# Fitting a minibinder to a helical patch on pyridoxine/pyridoxamine 5'-phosphate oxidase

A surface that mixes oily side chains with positive charges poses a double problem. A binder has to cover the nonpolar parts, yet any charged or polar group that it takes out of water needs a new partner. The site studied here, on pyridoxine/pyridoxamine 5'-phosphate oxidase from Roseobacter denitrificans, was such a surface, with leucine, methionine, valine and alanine lying among lysine, arginine and serine.

Target sequence: MTERTGKFAGDNPFTIAESWLAEAQESEVNDPNAIALSTVDADGMPNARMVLLKGVEPDAFVFYTNYESAKARELDGAGKAAFVMHWKSLRRQIRVRGHVSREDGDAADAYFASRSLKSRLGAWASKQSRPLSSRAALMAEVAKMTATHGTNPKRPPFWGGFRITPVEIEFWADGDFRLHDRFVWRRETPQSEWHVTRLNP

Starting minibinder: MSEIDRFLNSLLKELFKKNGVDFDVDKNDDMEEFENQLLYNDKISLEDYVEFLKRFFKYAGFDEALAVLQ

Modelled complex:
Amino acid sequence: MTERTGKFAGDNPFTIAESWLAEAQESEVNDPNAIALSTVDADGMPNARMVLLKGVEPDAFVFYTNYESAKARELDGAGKAAFVMHWKSLRRQIRVRGHVSREDGDAADAYFASRSLKSRLGAWASKQSRPLSSRAALMAEVAKMTATHGTNPKRPPFWGGFRITPVEIEFWADGDFRLHDRFVWRRETPQSEWHVTRLNP
Amino acid sequence: MSEIDRFLNSLLKELFKKNGVDFDVDKNDDMEEFENQLLYNDKISLEDYVEFLKRFFKYAGFDEALAVLQ
């Protein structure tokens, strides 16, 4: 069937996803790269929160976080995740299900180095894993990190990326009765060929 | 409130006002919101943030940190 046209056209789902995200950057009020990330804990209980996607890579979706956070522990433990990226302005959605691995090598170092000094020192000083009791306590942490790491801090070992390598990507666009609105790309493993199926609402 | 806390708050008010940050330093005691505004609000320029740090570190005696910023 040759039913994929317009916004759904193409042979590479990552290229399609990049195109949709680029359109969303033109039309969304803020945070077009926000995703609702779903994780599963050790007991099998689902969890969810918003994160900002760093971007779409040729073979994965990537975001960065504190590795000591609850979401990071769940991602590491389960090795799988899902997310939804929804754009009200375009009436579109991308849904992803896949395998998870860390991005903690050269790409993570390069990304960290590209961030402002304020952001880089903030990553070191962040209390995502610790309570802070006062403003002065936070400033003491900032002072400690500044003295230890200087004005060119290296990426913290507890800060890095996660790669979501999908086995399922769904492209959804709201339409009327004349148009089919959903195409799902599925593969058995990240090394397998994609198969695309049109789904009815 | 300690003398160091009063000085810190005066610097924070100056920093936030100059950069258009809507955070009530005197009345808002939410530490998570404070941390987010100070460390992650893009309205605060790096130049103003570094100057704020220098002034506080000098006052508070964080000499090693102050030296790094100079």
């Amino acid at each position: 069937m040759t039913e994929r046209t317009g916004k759904f056209a193409g042979d590479n789902p990552f290229t399609i996803a990049e195109s949709w995200l680029a359109e969303a950057q033109e039309s969304e009020v803020n945070d077009p790269n926000a995703i609702a990330l779903s994780t599963v804990d050790a007991d099998g209980m689902p969890n969810a929160r918003m994160v900002l996607l760093k971007g779409v890579e040729p073979d994965a979706f990537v975001f960065y976080t504190n590795y000591e956070s609850a979401k990071a522990r769940e991602l590491d433990g389960a090795g799988k995740a899902a997310f939804v990226m929804h754009w009200k302005s375009l009436r579109r959605q991308i849904r992803v299900r896949g395998h998870v691995s860390r991005e903690d090598g050269d790409a993570a170092d390069a990304y960290f180095a590209s961030r402002s000094l304020k952001s880089r020192l903030g990553a070191w000083a962040s209390k995502q894993s610790r309570p802070l009791s006062s403003r002065a306590a936070l400033m003491a942490e900032v002072a400690k990190m500044t003295a230890t790491h200087g004005t060119n801090p290296k990426r913290p070992p507890f800060w890095g990326g996660f790669r979501i390598t999908p086995v399922e990507i769904e492209f959804w666009a709201d339409g009327d009765f004349r148009l089919h609105d959903r195409f799902v790309w599925r593969r058995e493993t990240p090394q397998s060929e994609w198969h695309v199926t049109r789904l009815n609402p | 409130m300690s003398e160091i806390d009063r000085f810190l708050n005066s610097l924070l008010k100056e920093l936030f006002k100059k950069n258009g940050v809507d955070f009530d330093v005197d009345k808002n005691d939410d530490m998570e919101e404070f941390e987010n505004q100070l460390l992650y609000n893009d309205k605060i320029s790096l130049e103003d943030y570094v100057e704020f740090l220098k002034r506080f570190f000098k006052y508070a005696g964080f000499d090693e940190a102050l030296a790094v910023l100079q």

The binder had 70 residues in four helices, so every residue numbered above 70 below belongs to the target. Each step introduced mutations into the template, meaning the best design up to that point, and was judged against it. All structures were predicted, and every binding outcome was inferred from them rather than measured.

## Helix 2 and the nonpolar stretch from L138 to A147

Step 1 made L39Y/E64V. In helix 2, L39 lay against the target's G122 and hydrogen-bonded through its backbone to K118, while E64 in helix 4 only grazed A147. Predicted binding was slightly improved, and this design became the template. Y39 kept the leucine's contacts and also reached V142, and V64 settled on A147, although binder residues L38 and Y40 lost hydrogen bonds to the target. Both new side chains plausibly covered more nonpolar surface, but their contributions could not be separated.

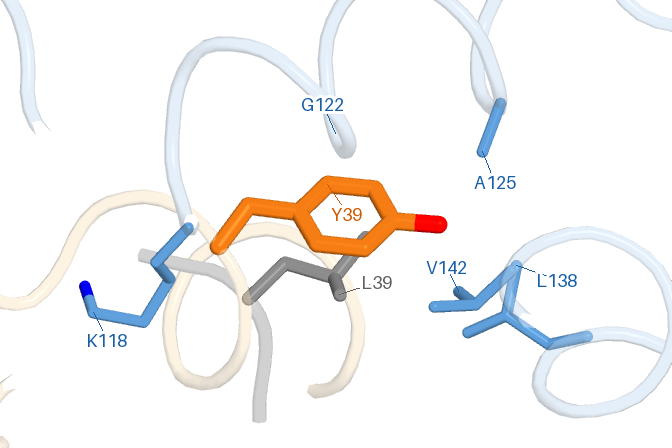
L39Y beside target residues K118, G122, L138 and V142, with the old side chain in gray, the new one in orange and the target's residues in blue. Throughout, dashed lines are the polar contacts of just the one model drawn; the text counts only contacts that most of the models share.

Step 2 introduced F34D, at a helix 2 position whose ring rested on R135 and L138. The variant ranked far worse and was dropped. It could no longer be placed on the target with confidence. Aspartate might seem a natural partner for arginine, but an arginine also offers a long, partly nonpolar flank. The ring's cover of this residue and the nearby leucine was probably worth more than a possible charge pair.

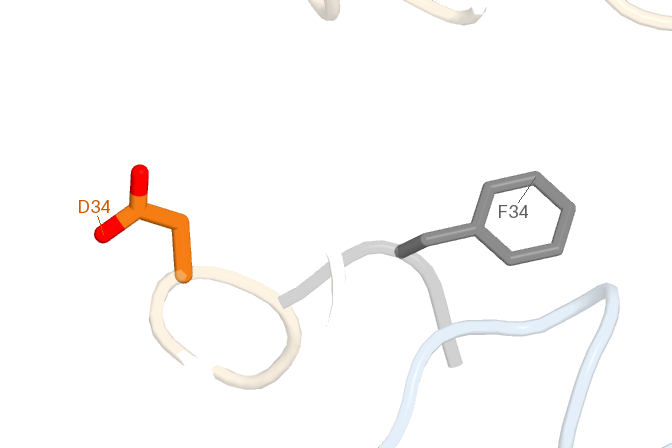
F34D, with the earlier binder superimposed on the new pose.

In step 3, L38Y/F57W enlarged two side chains. L38 in helix 2 had touched M139, and F57 in helix 3 had spanned V142, A143 and T146. The pair was predicted to impair binding severely, and the template stood. No reliable complex emerged, so crowding by one or both rings was only a possible explanation.

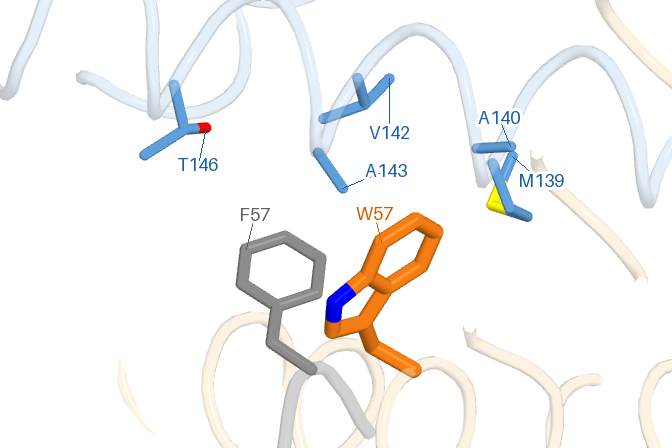
F57W with target residues M139, V142, A143 and T146.

Step 4 combined Y40Q/A65I. Y40 in helix 2 had leaned on S119, and A65 in helix 4 had sat against A143 and T146. Predicted binding was greatly reduced, and neither mutation was kept. The binder's placement became uncertain. A side chain that branches close to the backbone may have fitted poorly at position 65, though losing the tyrosine could also have been responsible.

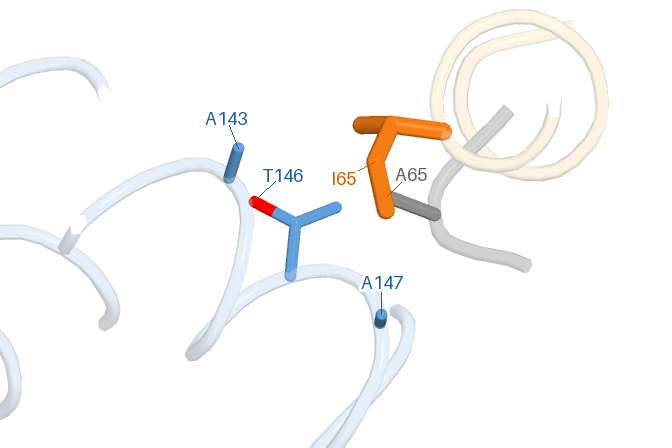
A65I opposite target residues A143, T146 and A147.

## Around K118, R135 and M139

Step 5, E35L/Y49E, removed a carboxylate from helix 2 and placed one in helix 3. E35 had contacted L138, and the ring of Y49 had lain against K118. This design ranked far worse and was set aside. L35 still touched L138, and E49 even formed a salt bridge with K118, but Y39 lost its backbone hydrogen bond to that lysine, and the binder's L8 and L38 lost some packing. A salt bridge must repay the cost of taking water from both charges, and this one may not have made up for the missing ring. The effect of L35 was not isolated.

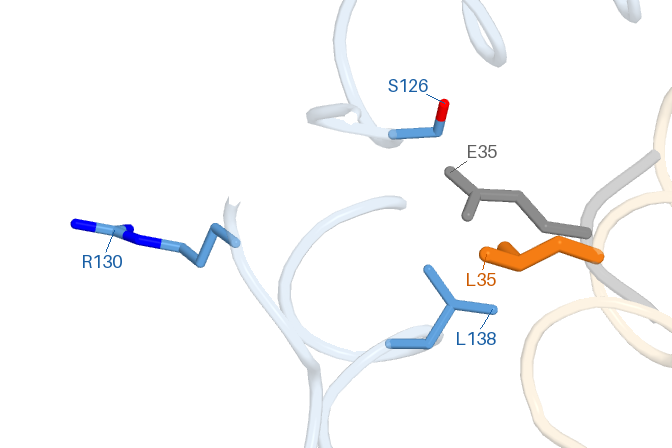
E35L near target residues S126, R130 and L138.

Step 6 made L8D in helix 1, where the leucine had nestled among R135, A136 and M139. The mutation was predicted to impair binding, so L8 stayed. D8 touched A136 and hydrogen-bonded to its backbone, and the binder's D5 gained a hydrogen bond to S134. Position 8 no longer covered R135 or M139, however, and the added polar contacts apparently did not compensate for that packing.

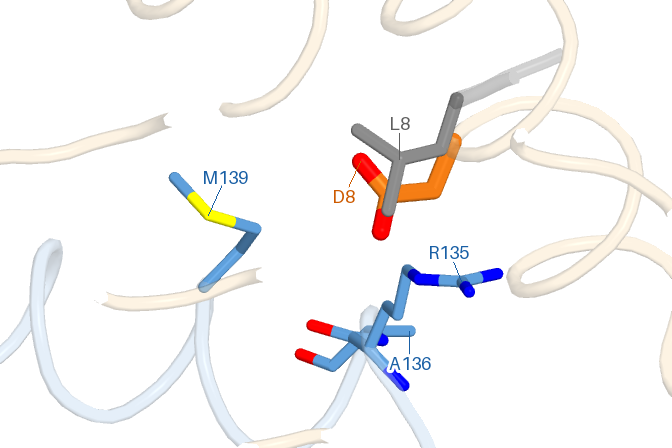
L8D among target residues R135, A136 and M139.

Step 7 exchanged isomers with L53I, at a helix 3 position that touched V142. Predicted binding was essentially unchanged, and the template kept its leucine. I53 merely brushed M139, and a few contacts shifted elsewhere. Direct contact between position 53 and V142 therefore seemed dispensable.

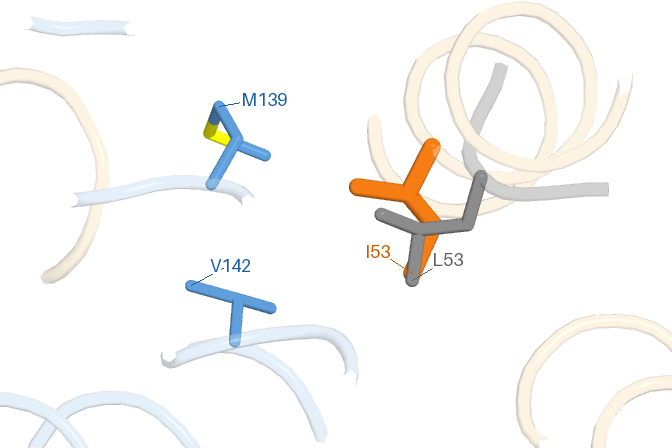
L53I next to target residues M139 and V142.

Step 8 placed tyrosines at two positions with L53Y/A65Y. The leucine had met V142, and the alanine had met A143 and T146. The result ranked far worse and was discarded. There was no dependable pose to inspect. Either ring may have been too bulky for its place, whether against the target or within the binder's own fold.

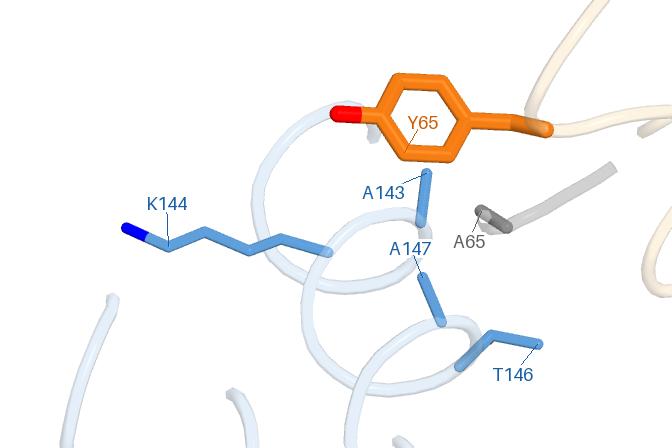
A65Y with target residues A143, K144, T146 and A147.

## The S116 to S126 segment and the rim of the site

Step 9 made E35F/L46D. E35 in helix 2 had touched only L138, and L46, early in helix 3, had rested on L117. Predicted binding was improved, and both mutations entered the template. F35 spread across G122, A125, S126 and L138, while D46 lay against S116 and hydrogen-bonded to the backbone of L117 and K118. Those two residues began a target helix, and the first turn of a helix has free backbone NH groups that a carboxylate can cap. Either this capping or the broader aromatic contact could have explained the gain.

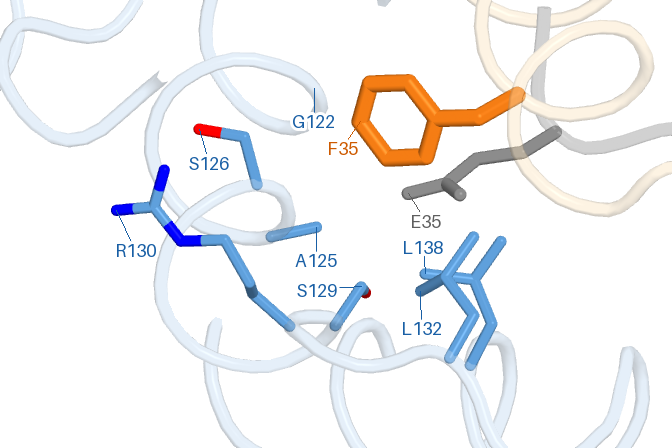
E35F amid target residues G122, A125, S126, L132 and L138.

Step 10 paired D5E/Y39F. D5 in helix 1 had made only glancing contact with A136. Y39 had packed against K118 and G122, with a backbone hydrogen bond to K118. Together the mutations were predicted to impair binding greatly, and the template was retained. The binder found no convincing position on the target, leaving no contacts to explain so large an effect from such conservative changes.

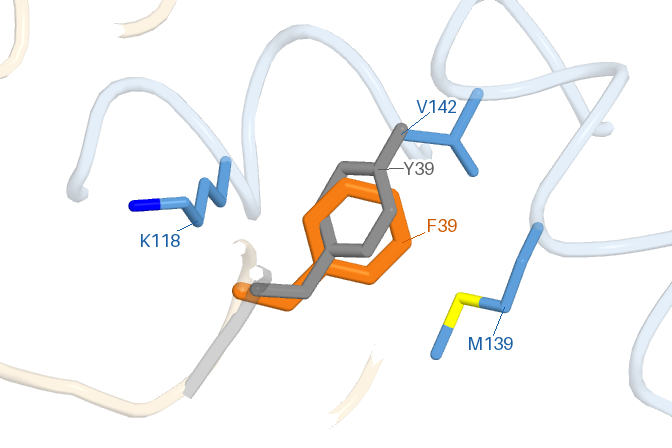
Y39F near target residues K118, M139 and V142, with the earlier binder overlaid on the new pose.

Step 11, D5Y/D29G, replaced two aspartates at the rim. D5 had scarcely reached A136, and D29, in the loop before helix 2, had skimmed R135. The variant ranked far worse and went no further. Its binding mode was again uncertain. Losing negative charge near R135, or loosening the loop with glycine, might have mattered, but the faint original contacts did not account for the result.

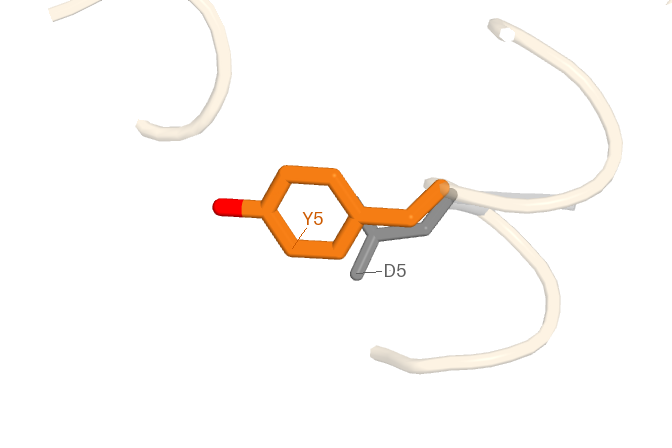
D5Y, with the earlier binder superimposed on the new pose.

## Helix 4 along A143, T146 and A147

Step 12 introduced N28W/A65G. The backbone of the binder's loop residue N28 had hydrogen-bonded to R135, and the methyl group of A65 had faced A143 and T146. Predicted binding was reduced, and the pair was not carried forward. W28 hardly touched R135, although the backbone of the binder's K27 picked up a hydrogen bond to it. G65 kept only faint contact with the target. Glycine both removes packing surface and tends to destabilize helices, so it may have contributed, as may the altered loop.

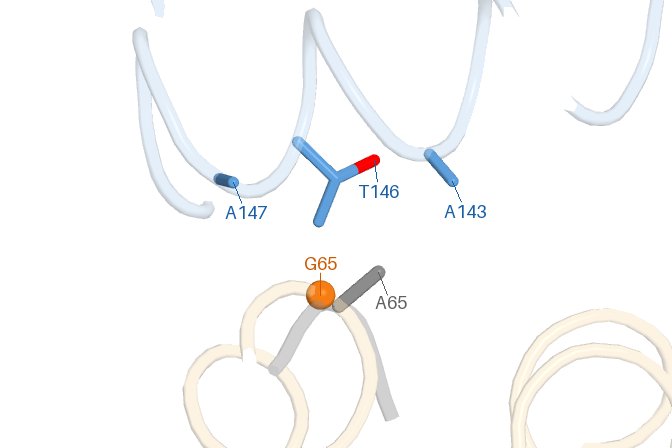
A65G facing target residues A143, T146 and A147.

Step 13 made K43H/A65Q. K43, in the loop after helix 2, had brushed the target's N30, and A65 still sat on A143 and T146. This design ranked about level with the template, which stayed as it was. H43 had no consistent target contact, and Q65 lay on A143 and A147, while the binder's F57, F62 and V64 each gave up some packing. Position 65 could thus hold something larger than alanine, perhaps because glutamine can bend aside more easily than isoleucine or tyrosine.

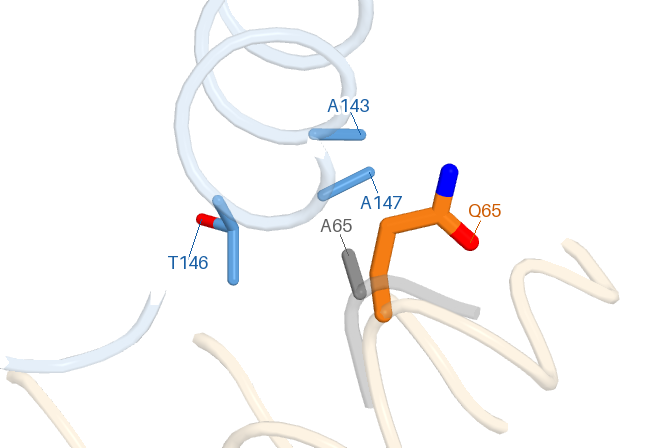
A65Q alongside target residues A143, T146 and A147.

## The surface from K118 to V142 and its neighbors

Step 14 combined Y39F/V64A. Y39 had contacted K118 and G122, with its backbone bonded to the lysine, and V64 had covered A147. The pair was predicted to improve binding slightly and was adopted. F39 lay among L121, G122, L138 and V142, whereas A64 barely reached A147, and D46 lost its hydrogen bonds to the target backbone. A ring without a hydroxyl may have suited those nonpolar surroundings. Y39F had also been part of step 10, on the same template, so the contrast suggested that D5E, or that particular combination, had caused the earlier loss.

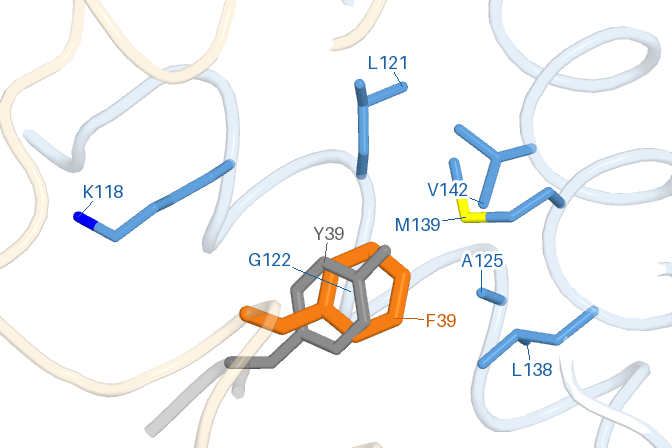
Y39F among target residues K118, L121, G122, L138 and V142.

Step 15 removed another hydroxyl with Y49F, where the helix 3 ring lay against K118. It ranked slightly better and became the template. F49 kept that contact, and hydrogen bonds reappeared from the F39 backbone to K118 and from D46 to the L117 backbone. As a single change, it showed that the hydroxyl was unnecessary in the model. The ring itself probably did the work by covering the lysine's hydrocarbon chain, a reading that also fitted step 5.

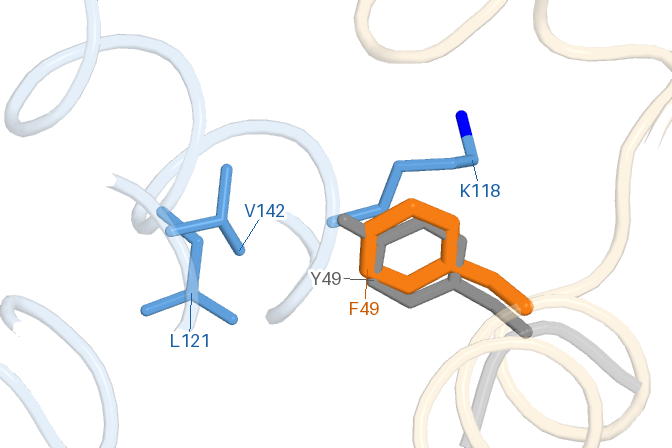
Y49F beside target residues K118, L121 and V142.

Step 16 changed two binder loop residues with N41S/F62L. N41 had hydrogen-bonded through its backbone to K118, and F62 had covered A140 and A143. Predicted binding was about the same, and neither mutation was taken up. S41 preserved the hydrogen bond, as a main-chain interaction often allows, and L62 touched only A143. A smaller nonpolar residue appeared adequate at this edge.

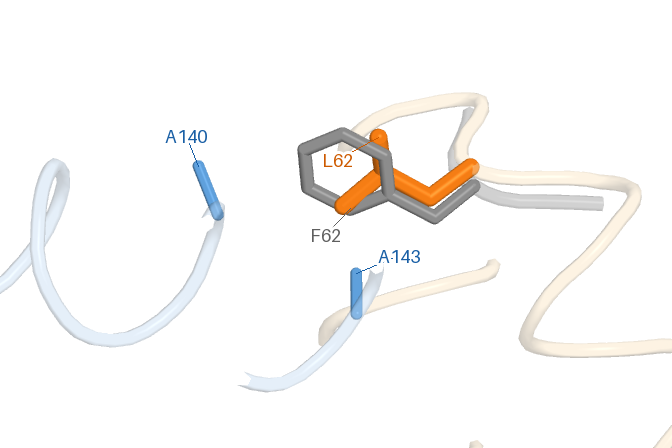
F62L next to target residues A140 and A143.

Step 17, N9W/D46Y, exchanged polar side chains for aromatic ones. N9 in helix 1 had hydrogen-bonded to R135. D46 had touched S116 and L117 while bonding to the backbone of L117 and K118. The design ranked worse, so both polar residues remained. W9 rested on R135 and Y46 on L117, but the hydrogen bonds at both positions were gone. Packing was probably a poor substitute at one site or both.

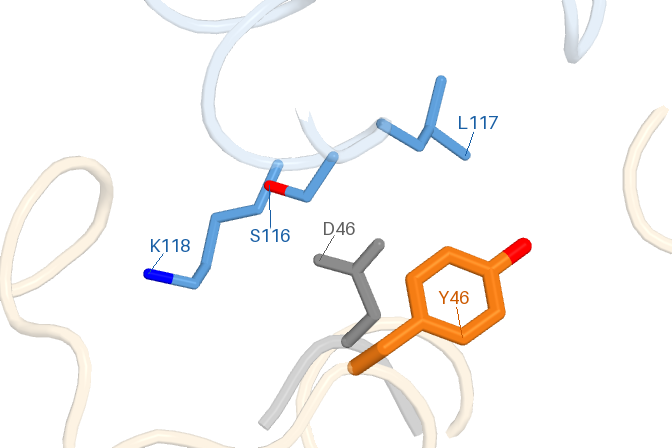
D46Y with target residues S116, L117 and K118.

## The patch at G122, S126 and L138

Step 18 made F35Q, replacing the ring that covered G122, A125, S126 and L138. Predicted binding was effectively unchanged, and F35 stayed in the template. Of those partners, Q35 kept only L138. The ring's broad contact thus seemed to add little, which pointed indirectly to L46D as the more useful half of step 9.

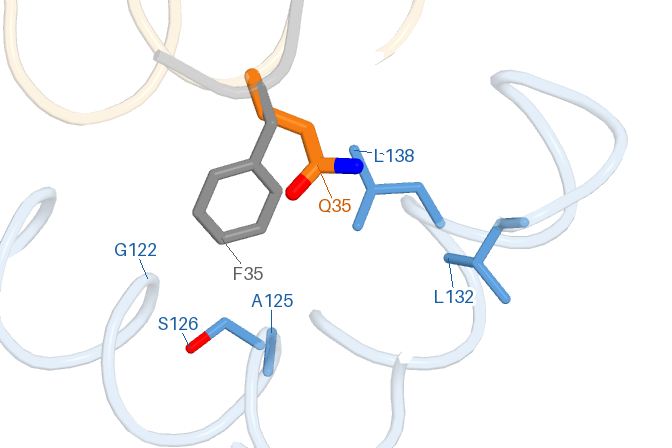
F35Q near target residues G122, A125, S126 and L138.

Step 19 made F35Y/V68A. F35 lay on the same patch, and V68 in helix 4 touched T146 and G150. The variant ranked about the same as the template and did not replace it. Y35 contacted S126 and L138 and hydrogen-bonded to the G122 backbone, A68 kept only T146, and the binder's E32 gained a salt bridge with R130. Either both positions were tolerant or small gains and losses cancelled.

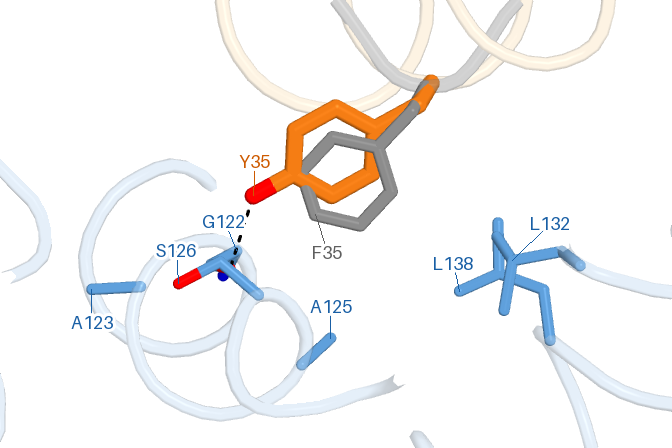
F35Y beside target residues G122, A125, S126 and L138.

## The interface as a whole

The best design was the template from step 15, which carried E35F/L39F/L46D/Y49F/E64A relative to the start. It ranked far better than the starting design, although its interface was predicted with only moderate confidence.

Final sequence: MSEIDRFLNSLLKELFKKNGVDFDVDKNDDMEEFFNQLFYNDKISDEDFVEFLKRFFKYAGFDAALAVLQ

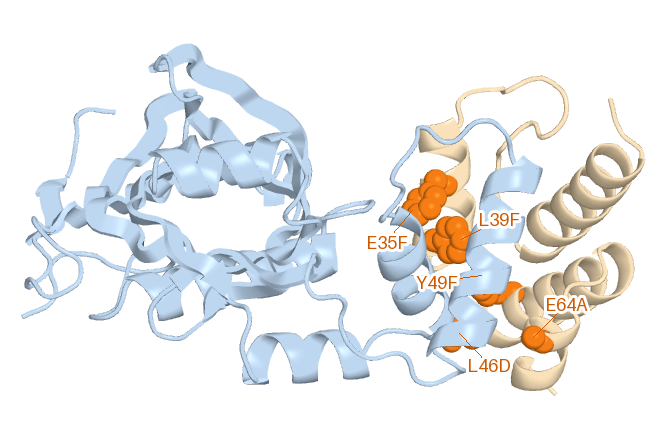
The final complex, with the target in pale blue, the binder in pale orange and the side chains that differ from the start as orange spheres.

The predictions favored a nonpolar center, with binder residues L8 and F34 covering R135 and its neighbors L138 and M139, and phenylalanines at positions 39 and 49 around K118. Binder residues F52, F56 and F57 extended that cover from M139 to T146. At the edges, the favored design had well-placed polar groups: D46 capped the target backbone at L117 and K118, N9 hydrogen-bonded to R135, and the binder's own backbone engaged both basic side chains. Position 35 accepted glutamine or an aromatic ring, and positions 41, 53, 62 and 68 tolerated modest changes.

The predictions most clearly disfavored aspartate in place of L8 or F34, despite the nearby arginine. Paired mutations gave less certain warnings against glutamate at 49, aromatics at 9 and 46, added bulk at 38, 53 and 57, glycine or rigid bulk at 65, and changes to D5. Overall, they favored meeting this target's lysine and arginine with nonpolar packing and hydrogen bonds, and placing a carboxylate where the target's backbone could receive it.